# Editing a nanobody against high-potential iron-sulfur protein isozyme 2

The target, high-potential iron-sulfur protein isozyme 2 from Ectothiorhodospiraceae: MERLSEDDPAAQALEYRHDASSVQHPAYEEGQTCLNCLLYTDASAQDWGPCSVFPGKLVSANGWCTAWVAR

The starting nanobody: EVQLVESGGGLVQPGGSLRLSCAASGFTSSINLMGWFRQAPGQEREFVALIITLFDTIDYSDSAKGRFTISRDNAKNTVYLQMNSLKPEDTGVYFCAALRFRSPAHPGEENVYWGQGTQVTVSS

Predicted complex (target, then binder):
């Protein structure tokens, strides 16, 4: 399965970043990452895992997007 | 007040079908995502299906692919889950969820809402 690019149109629409520590979005709160997101569907995937808002792609477990919601 | 009301659960034999509905009300702005999660006794809540309005994007869990179909009626703020070829392992409480994307206008606000759940039991 292919890794999501930050330049992908869907990634840009949801302001996805591979590294949450680089996020400057006003709605971002420290500690939010794909790894602890409800929509990250494999909690054991520590590096790259599936995300239900980016079907067919792997996202960085340390990433973030505007769809983030606590597991 | 925001409310999500699930319906359509019940007892069905293996191989049977059920159609779940989730009606959303009380939202003052658009919902960006709606979806279904399920929870069996003693298990964590797991993803089943999701629909994103903005991109017409749909995703299913591996266990749901080919058997379940999610759809949405935007005029009624209602999402449906058609479940076919049901198996005993599909048994659980099915929760509807509605999400708003995180926004500068609502920083730190609750961005996910859950229904109370509807029981689906697949047993001989």

The site is mostly loops. It offers nonpolar target side chains (L38, L39, V53, P55, W64, W68, V69 and the helical L14) alongside polar S52 and T66 and acidic E29. Numbering is sequential along each chain, with no antibody scheme, and every edit is to the binder. All structures and binding outcomes here come from computation, not measurement.

## 1. What does D59M do in CDR2?

D59 rests against target S52 and P55. With methionine, predicted binding is weaker. M59 keeps those contacts and adds target V53, so touching more surface is not enough; a larger side chain may fit poorly here.

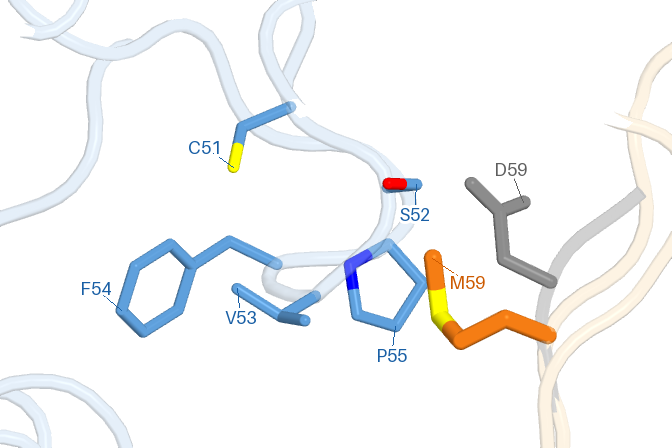
D59M beside target S52, V53 and P55, with the old side chain gray, the new one orange and the target blue. Each close-up shows one of several predicted models, with close polar atoms joined by dashes; the text follows the consensus of the predictions, so the two can differ.

## 2. How does F55V+N111F fare?

F55 in CDR2 lies on target A13 and L14, while N111 in CDR3 hydrogen-bonds to the backbone of target W68. The pair is predicted to be tolerated, without gain, and is not kept. V55 has no lasting contact and F111 only grazes target V69, suggesting that the original contacts are dispensable.

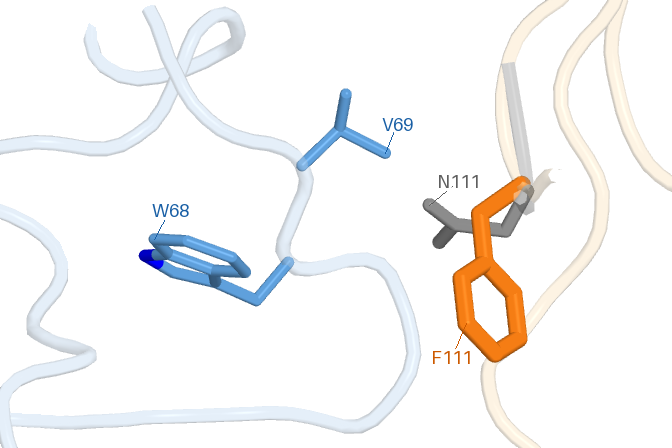
N111F with target W68 and V69.

## 3. What happens with L50F?

L50 in CDR2 sits against target S52. The edit is computed to be unfavorable. F50 also reaches target L39, but a bulky nonpolar ring is probably a poor partner for the serine.

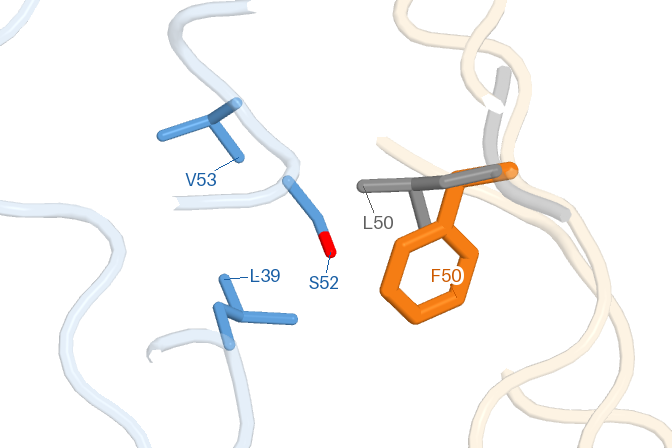
L50F near target L39, S52 and V53.

## 4. What comes of L99I+N111E in CDR3?

L99 contacts target L39 and V69, and N111 bonds to the backbone of target W68. This variant scores above the start and becomes the best design so far. I99 retains only target L39, and E111 gives up the hydrogen bond, just brushing target V69. These contacts do not explain the gain, and neither edit can be credited alone.

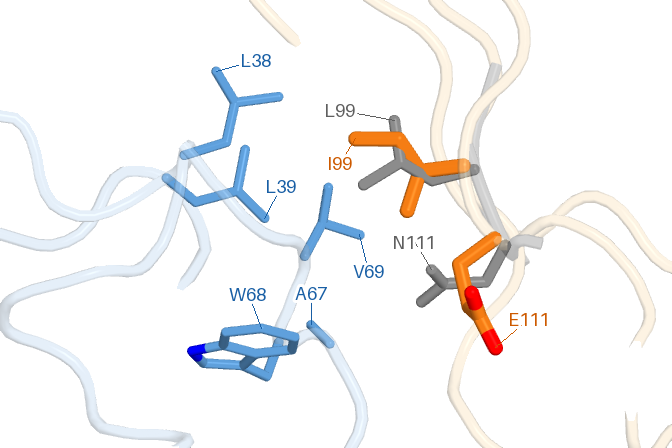
L99I+N111E with target L39, W68 and V69.

## 5. How does L50S+F55Y+P104I compare?

L50 meets target S52, F55 meets target A13 and L14, and P104 in CDR3 meets target P26. The result is expected to be a weaker binder. I104 holds its contact, but S50 scarcely reaches the serine and Y55 has no stable partner. Lost CDR2 packing may be responsible, though the edits are not separated.

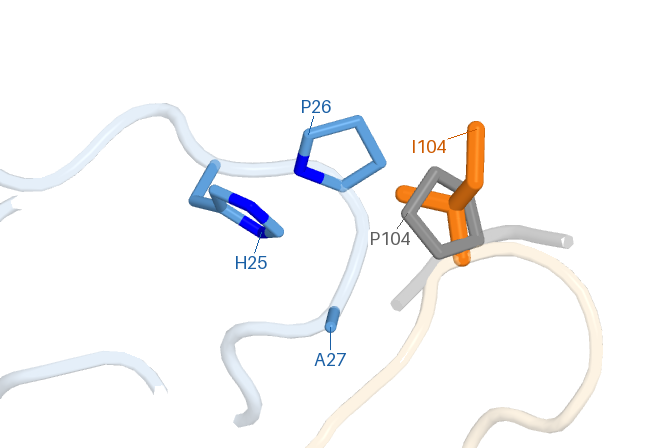
P104I beside target H25, P26 and A27.

## 6. What follows from P104A+H106N+E111N?

In CDR3, P104 touches target P26, H106 has no regular partner, and E111 skims target V69. Predicted binding is about the same, so the edits are dropped. A104 keeps its contact, N106 stays free, and N111 regains the bond to target W68. Binder R102 also bonds to that backbone but loses its links to target A27 and E29, so gains and losses may cancel.

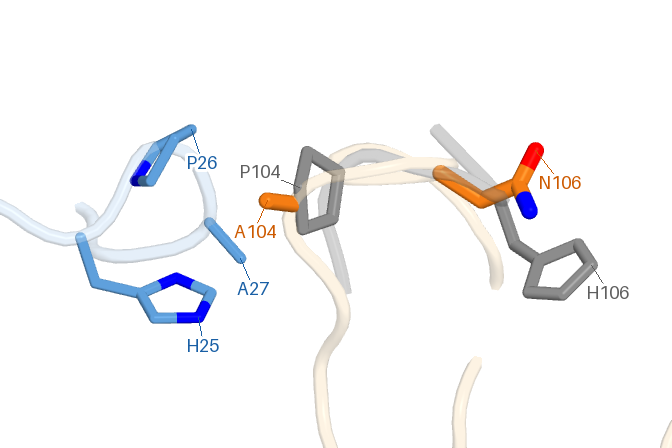
P104A+H106N with target H25, P26 and A27.

## 7. What is the effect of R102I?

R102 in CDR3 forms a salt bridge with target E29, hydrogen-bonds to the target backbone at A27 and T66, and lies against target T66 and W68. The edit is predicted to be severely damaging. I102 keeps the main-chain bond to target T66 and packs more widely, but the other polar links vanish. Nonpolar packing apparently cannot replace a long, positively charged side chain.

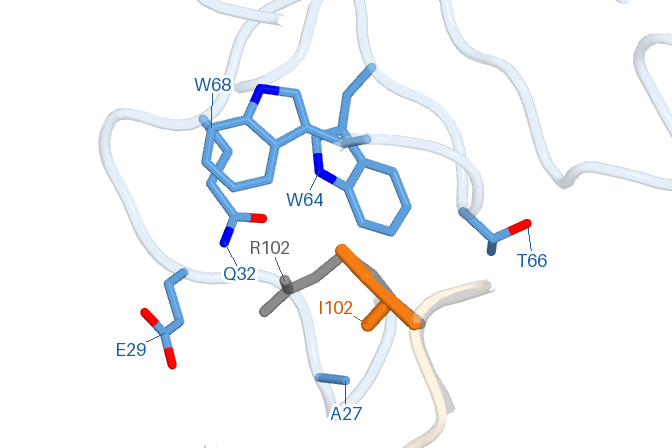
R102I among target A27, E29, W64, T66 and W68.

## 8. Where does I58L+D59S+R102K lead?

I58 in CDR2 grazes target P55, D59 rests on target S52 and P55, and R102 holds the network just described. The variant scores about level with the best design so far and is set aside. L58 changes little, and S59 bonds to the backbone of target S52. K102 makes the same contacts as isoleucine did, hinting that positive charge matters more than the particular salt bridge.

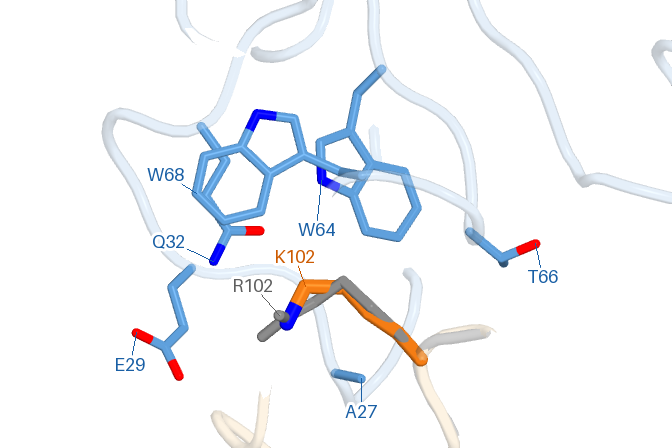
R102K among target A27, E29, W64, T66 and W68.

## 9. What does L50N change?

L50 makes only a packing contact with target S52. Asparagine is computed to be favorable and is carried forward. N50 hydrogen-bonds to the serine's backbone and side chain. Its amide probably satisfies these polar groups while occupying roughly the space leucine did.

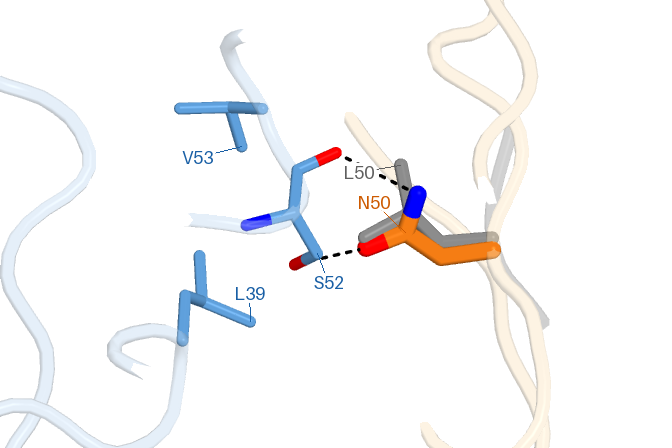
L50N near target L39, S52 and V53.

## 10. How does the design respond to L33E+R102V+S103M?

L33 in CDR1 now touches target L39, S103 in CDR3 brushes target A27, and R102 has added target W64 to its network. Predicted binding is far weaker. E33 makes only glancing contacts, M103 has no steady ones, and V102 loses the salt bridge and the target tryptophans. Losing arginine is a plausible cause, given step 7, but an acid beside target L39 may also cost something.

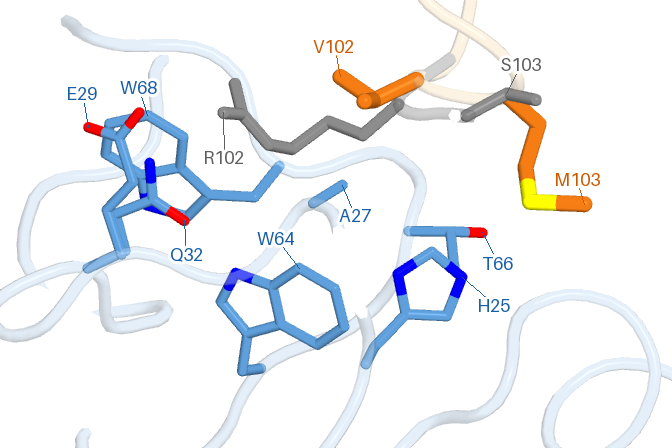
R102V+S103M with target A27, E29, W64 and W68.

## 11. What does N50Q bring?

N50 bonds to the backbone and side chain of target S52. Glutamine scores far below it. Q50 still makes those bonds and also presses on the serine, so the contacts alone do not explain the drop. Its extra methylene may crowd the site or strain the geometry.

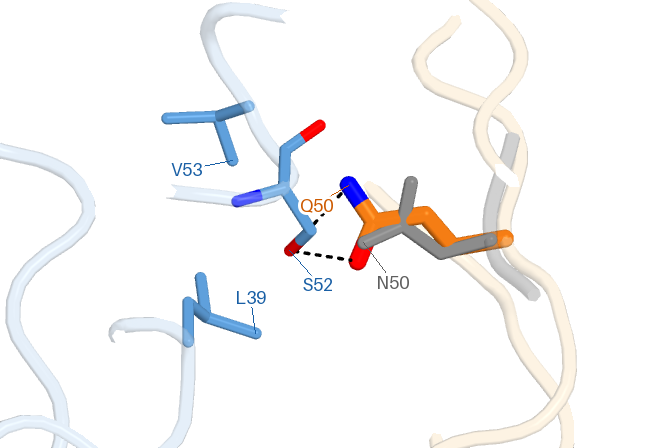
N50Q near target L39, S52 and V53.

## 12. What results from N50L+I99Y+R102F?

N50 bonds to target S52, I99 now contacts target L39 and V69, and R102 spans target A27, E29, W64, T66 and W68. The combination is expected to be a much weaker binder. It cannot be placed reliably on the target, so its contacts are unknown. Removing both polar anchors while adding bulky rings is a likely reason.

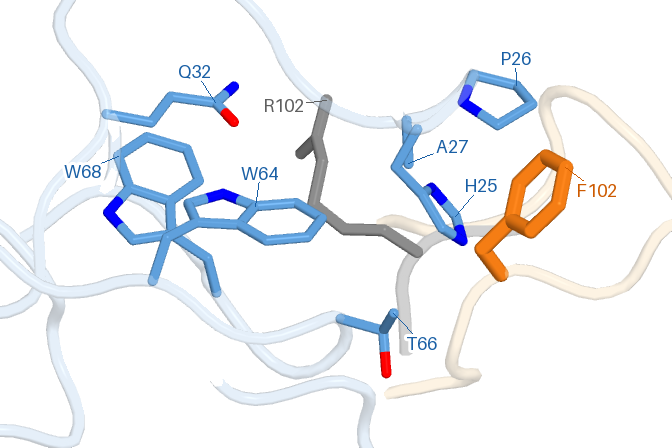
R102F with target A27, W64, T66 and W68.

## 13. How does M34I+F55E+E111G turn out?

Neither M34 in CDR1 nor, by now, F55 touches the target consistently, and E111 only skims target V69. The set is predicted to be advantageous and becomes the best design so far. Contacts are essentially unchanged and offer no explanation. Loop flexibility or replacing an exposed aromatic ring might contribute, but no edit is isolated.

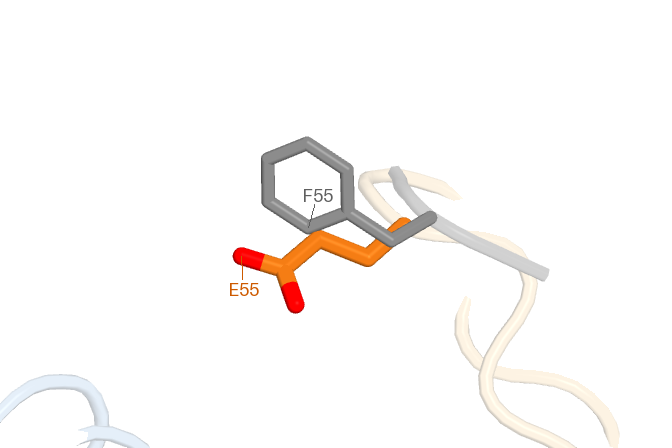
F55E, with no target residue near enough to draw.

## 14. What does I52V+I99M+G111N do?

I52 in CDR2 lies on target V53, I99 lies on target L39 and V69, and G111 grazes that same valine. Together the edits are computed to be unfavorable. V52 and M99 keep the same partners, and N111 recovers its bond to target W68. The contacts leave the loss unexplained, though the isoleucines may fit more snugly.

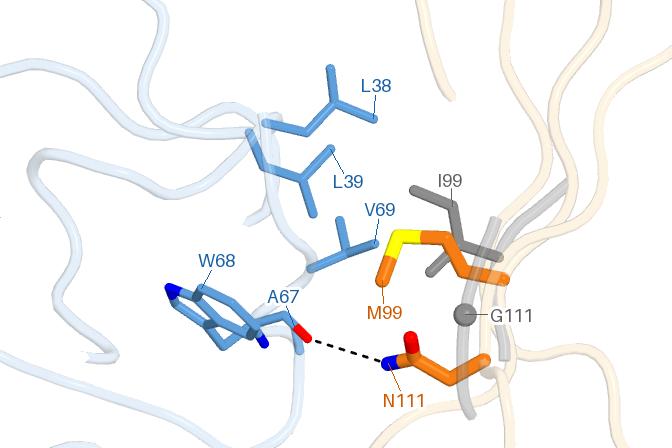
I99M+G111N with target L39, W68 and V69.

## 15. What if N50L+G111N restores two starting residues?

N50 hydrogen-bonds to target S52, while G111 hardly meets target V69. The reversion scores below the best design so far. N111 bonds to target W68 and packs against target V69, but L50 loses the serine hydrogen bonds. Step 9 points to that loss as a likely cause.

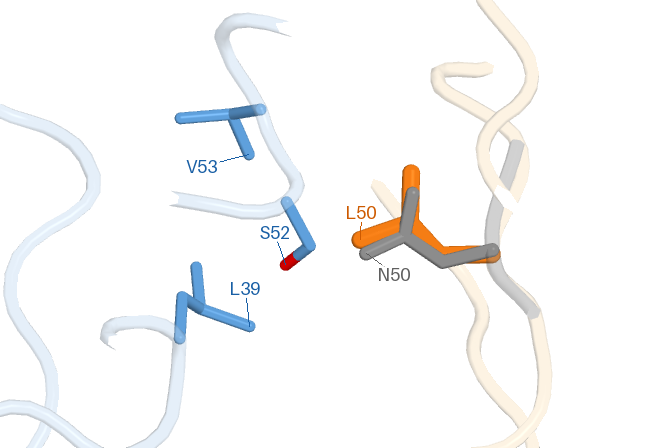
N50L near target L39, S52 and V53.

## 16. How does R102K fare alone?

R102 now contacts target A27, T66 and W68, without the salt bridge. Lysine is predicted to be tolerated but no better, so arginine stays. K102 preserves the bonds to the target backbone at A27 and T66 and adds target W64. Either long, positive side chain seems to serve.

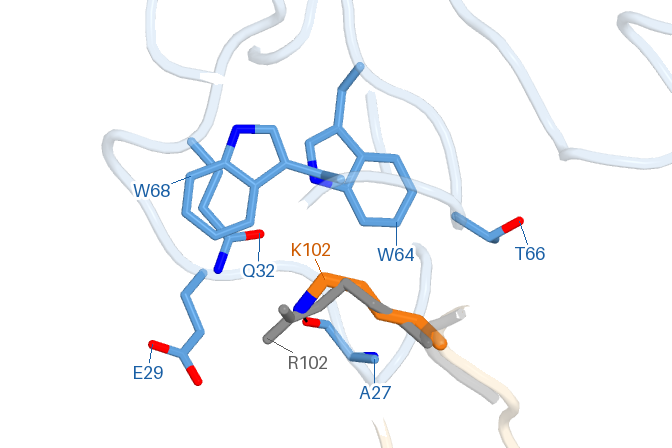
R102K beside target A27, W64, T66 and W68.

## 17. What happens with D59H?

D59 still rests on target S52 and P55. Predicted binding is weaker with histidine. H59 has the same partners, so the contacts give no reason; as with methionine, added bulk may be the problem.

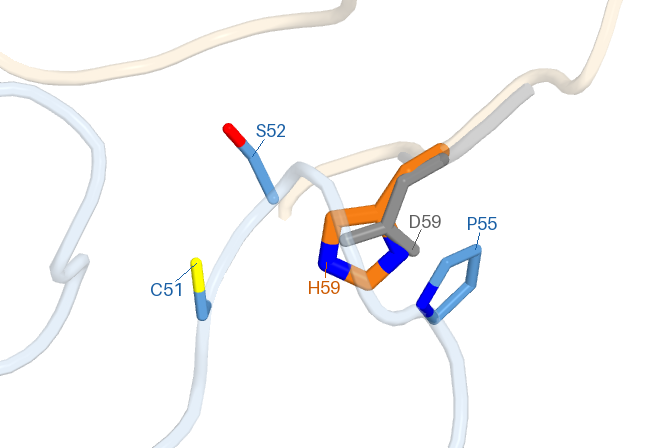
D59H with target C51, S52 and P55.

## What does this target want from a binder?

The best design overall comes from step 13. It carries M34I+L50N+F55E+L99I+N111G, has a confidently modelled interface, and is expected to be a much stronger binder than the start.

Its sequence: EVQLVESGGGLVQPGGSLRLSCAASGFTSSINLIGWFRQAPGQEREFVANIITLEDTIDYSDSAKGRFTISRDNAKNTVYLQMNSLKPEDTGVYFCAAIRFRSPAHPGEEGVYWGQGTQVTVSS

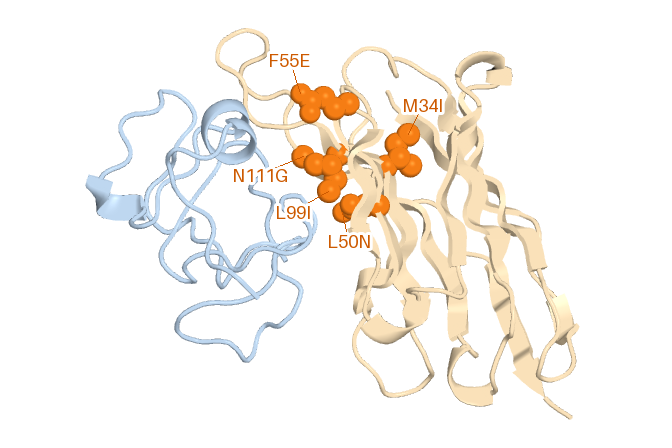
The final complex, with the target pale blue, the binder pale orange and side chains that differ from the start as orange spheres.

The predictions favor two polar anchors. One is asparagine at binder position 50, hydrogen-bonded to target S52. The other is arginine or lysine at 102, lying along target T66 and W68 and reaching the backbone of target A27.

Nonpolar packing surrounds them: binder L33 and I99 on target L39, I52 on target V53, F101 on target L14, T66 and A67, and framework F37 and W114 on target L38. Framework F47 covers target T41 and S52. These aromatic residues are never edited, so their importance is inferred from contacts alone.

The predictions also favor a small polar residue at binder position 59, while 55 and 111 accept varied side chains. They disfavor phenylalanine or glutamine at 50, nonpolar residues at 102, and methionine or histidine at 59. Matching length and polarity appears to matter more here than adding contacts.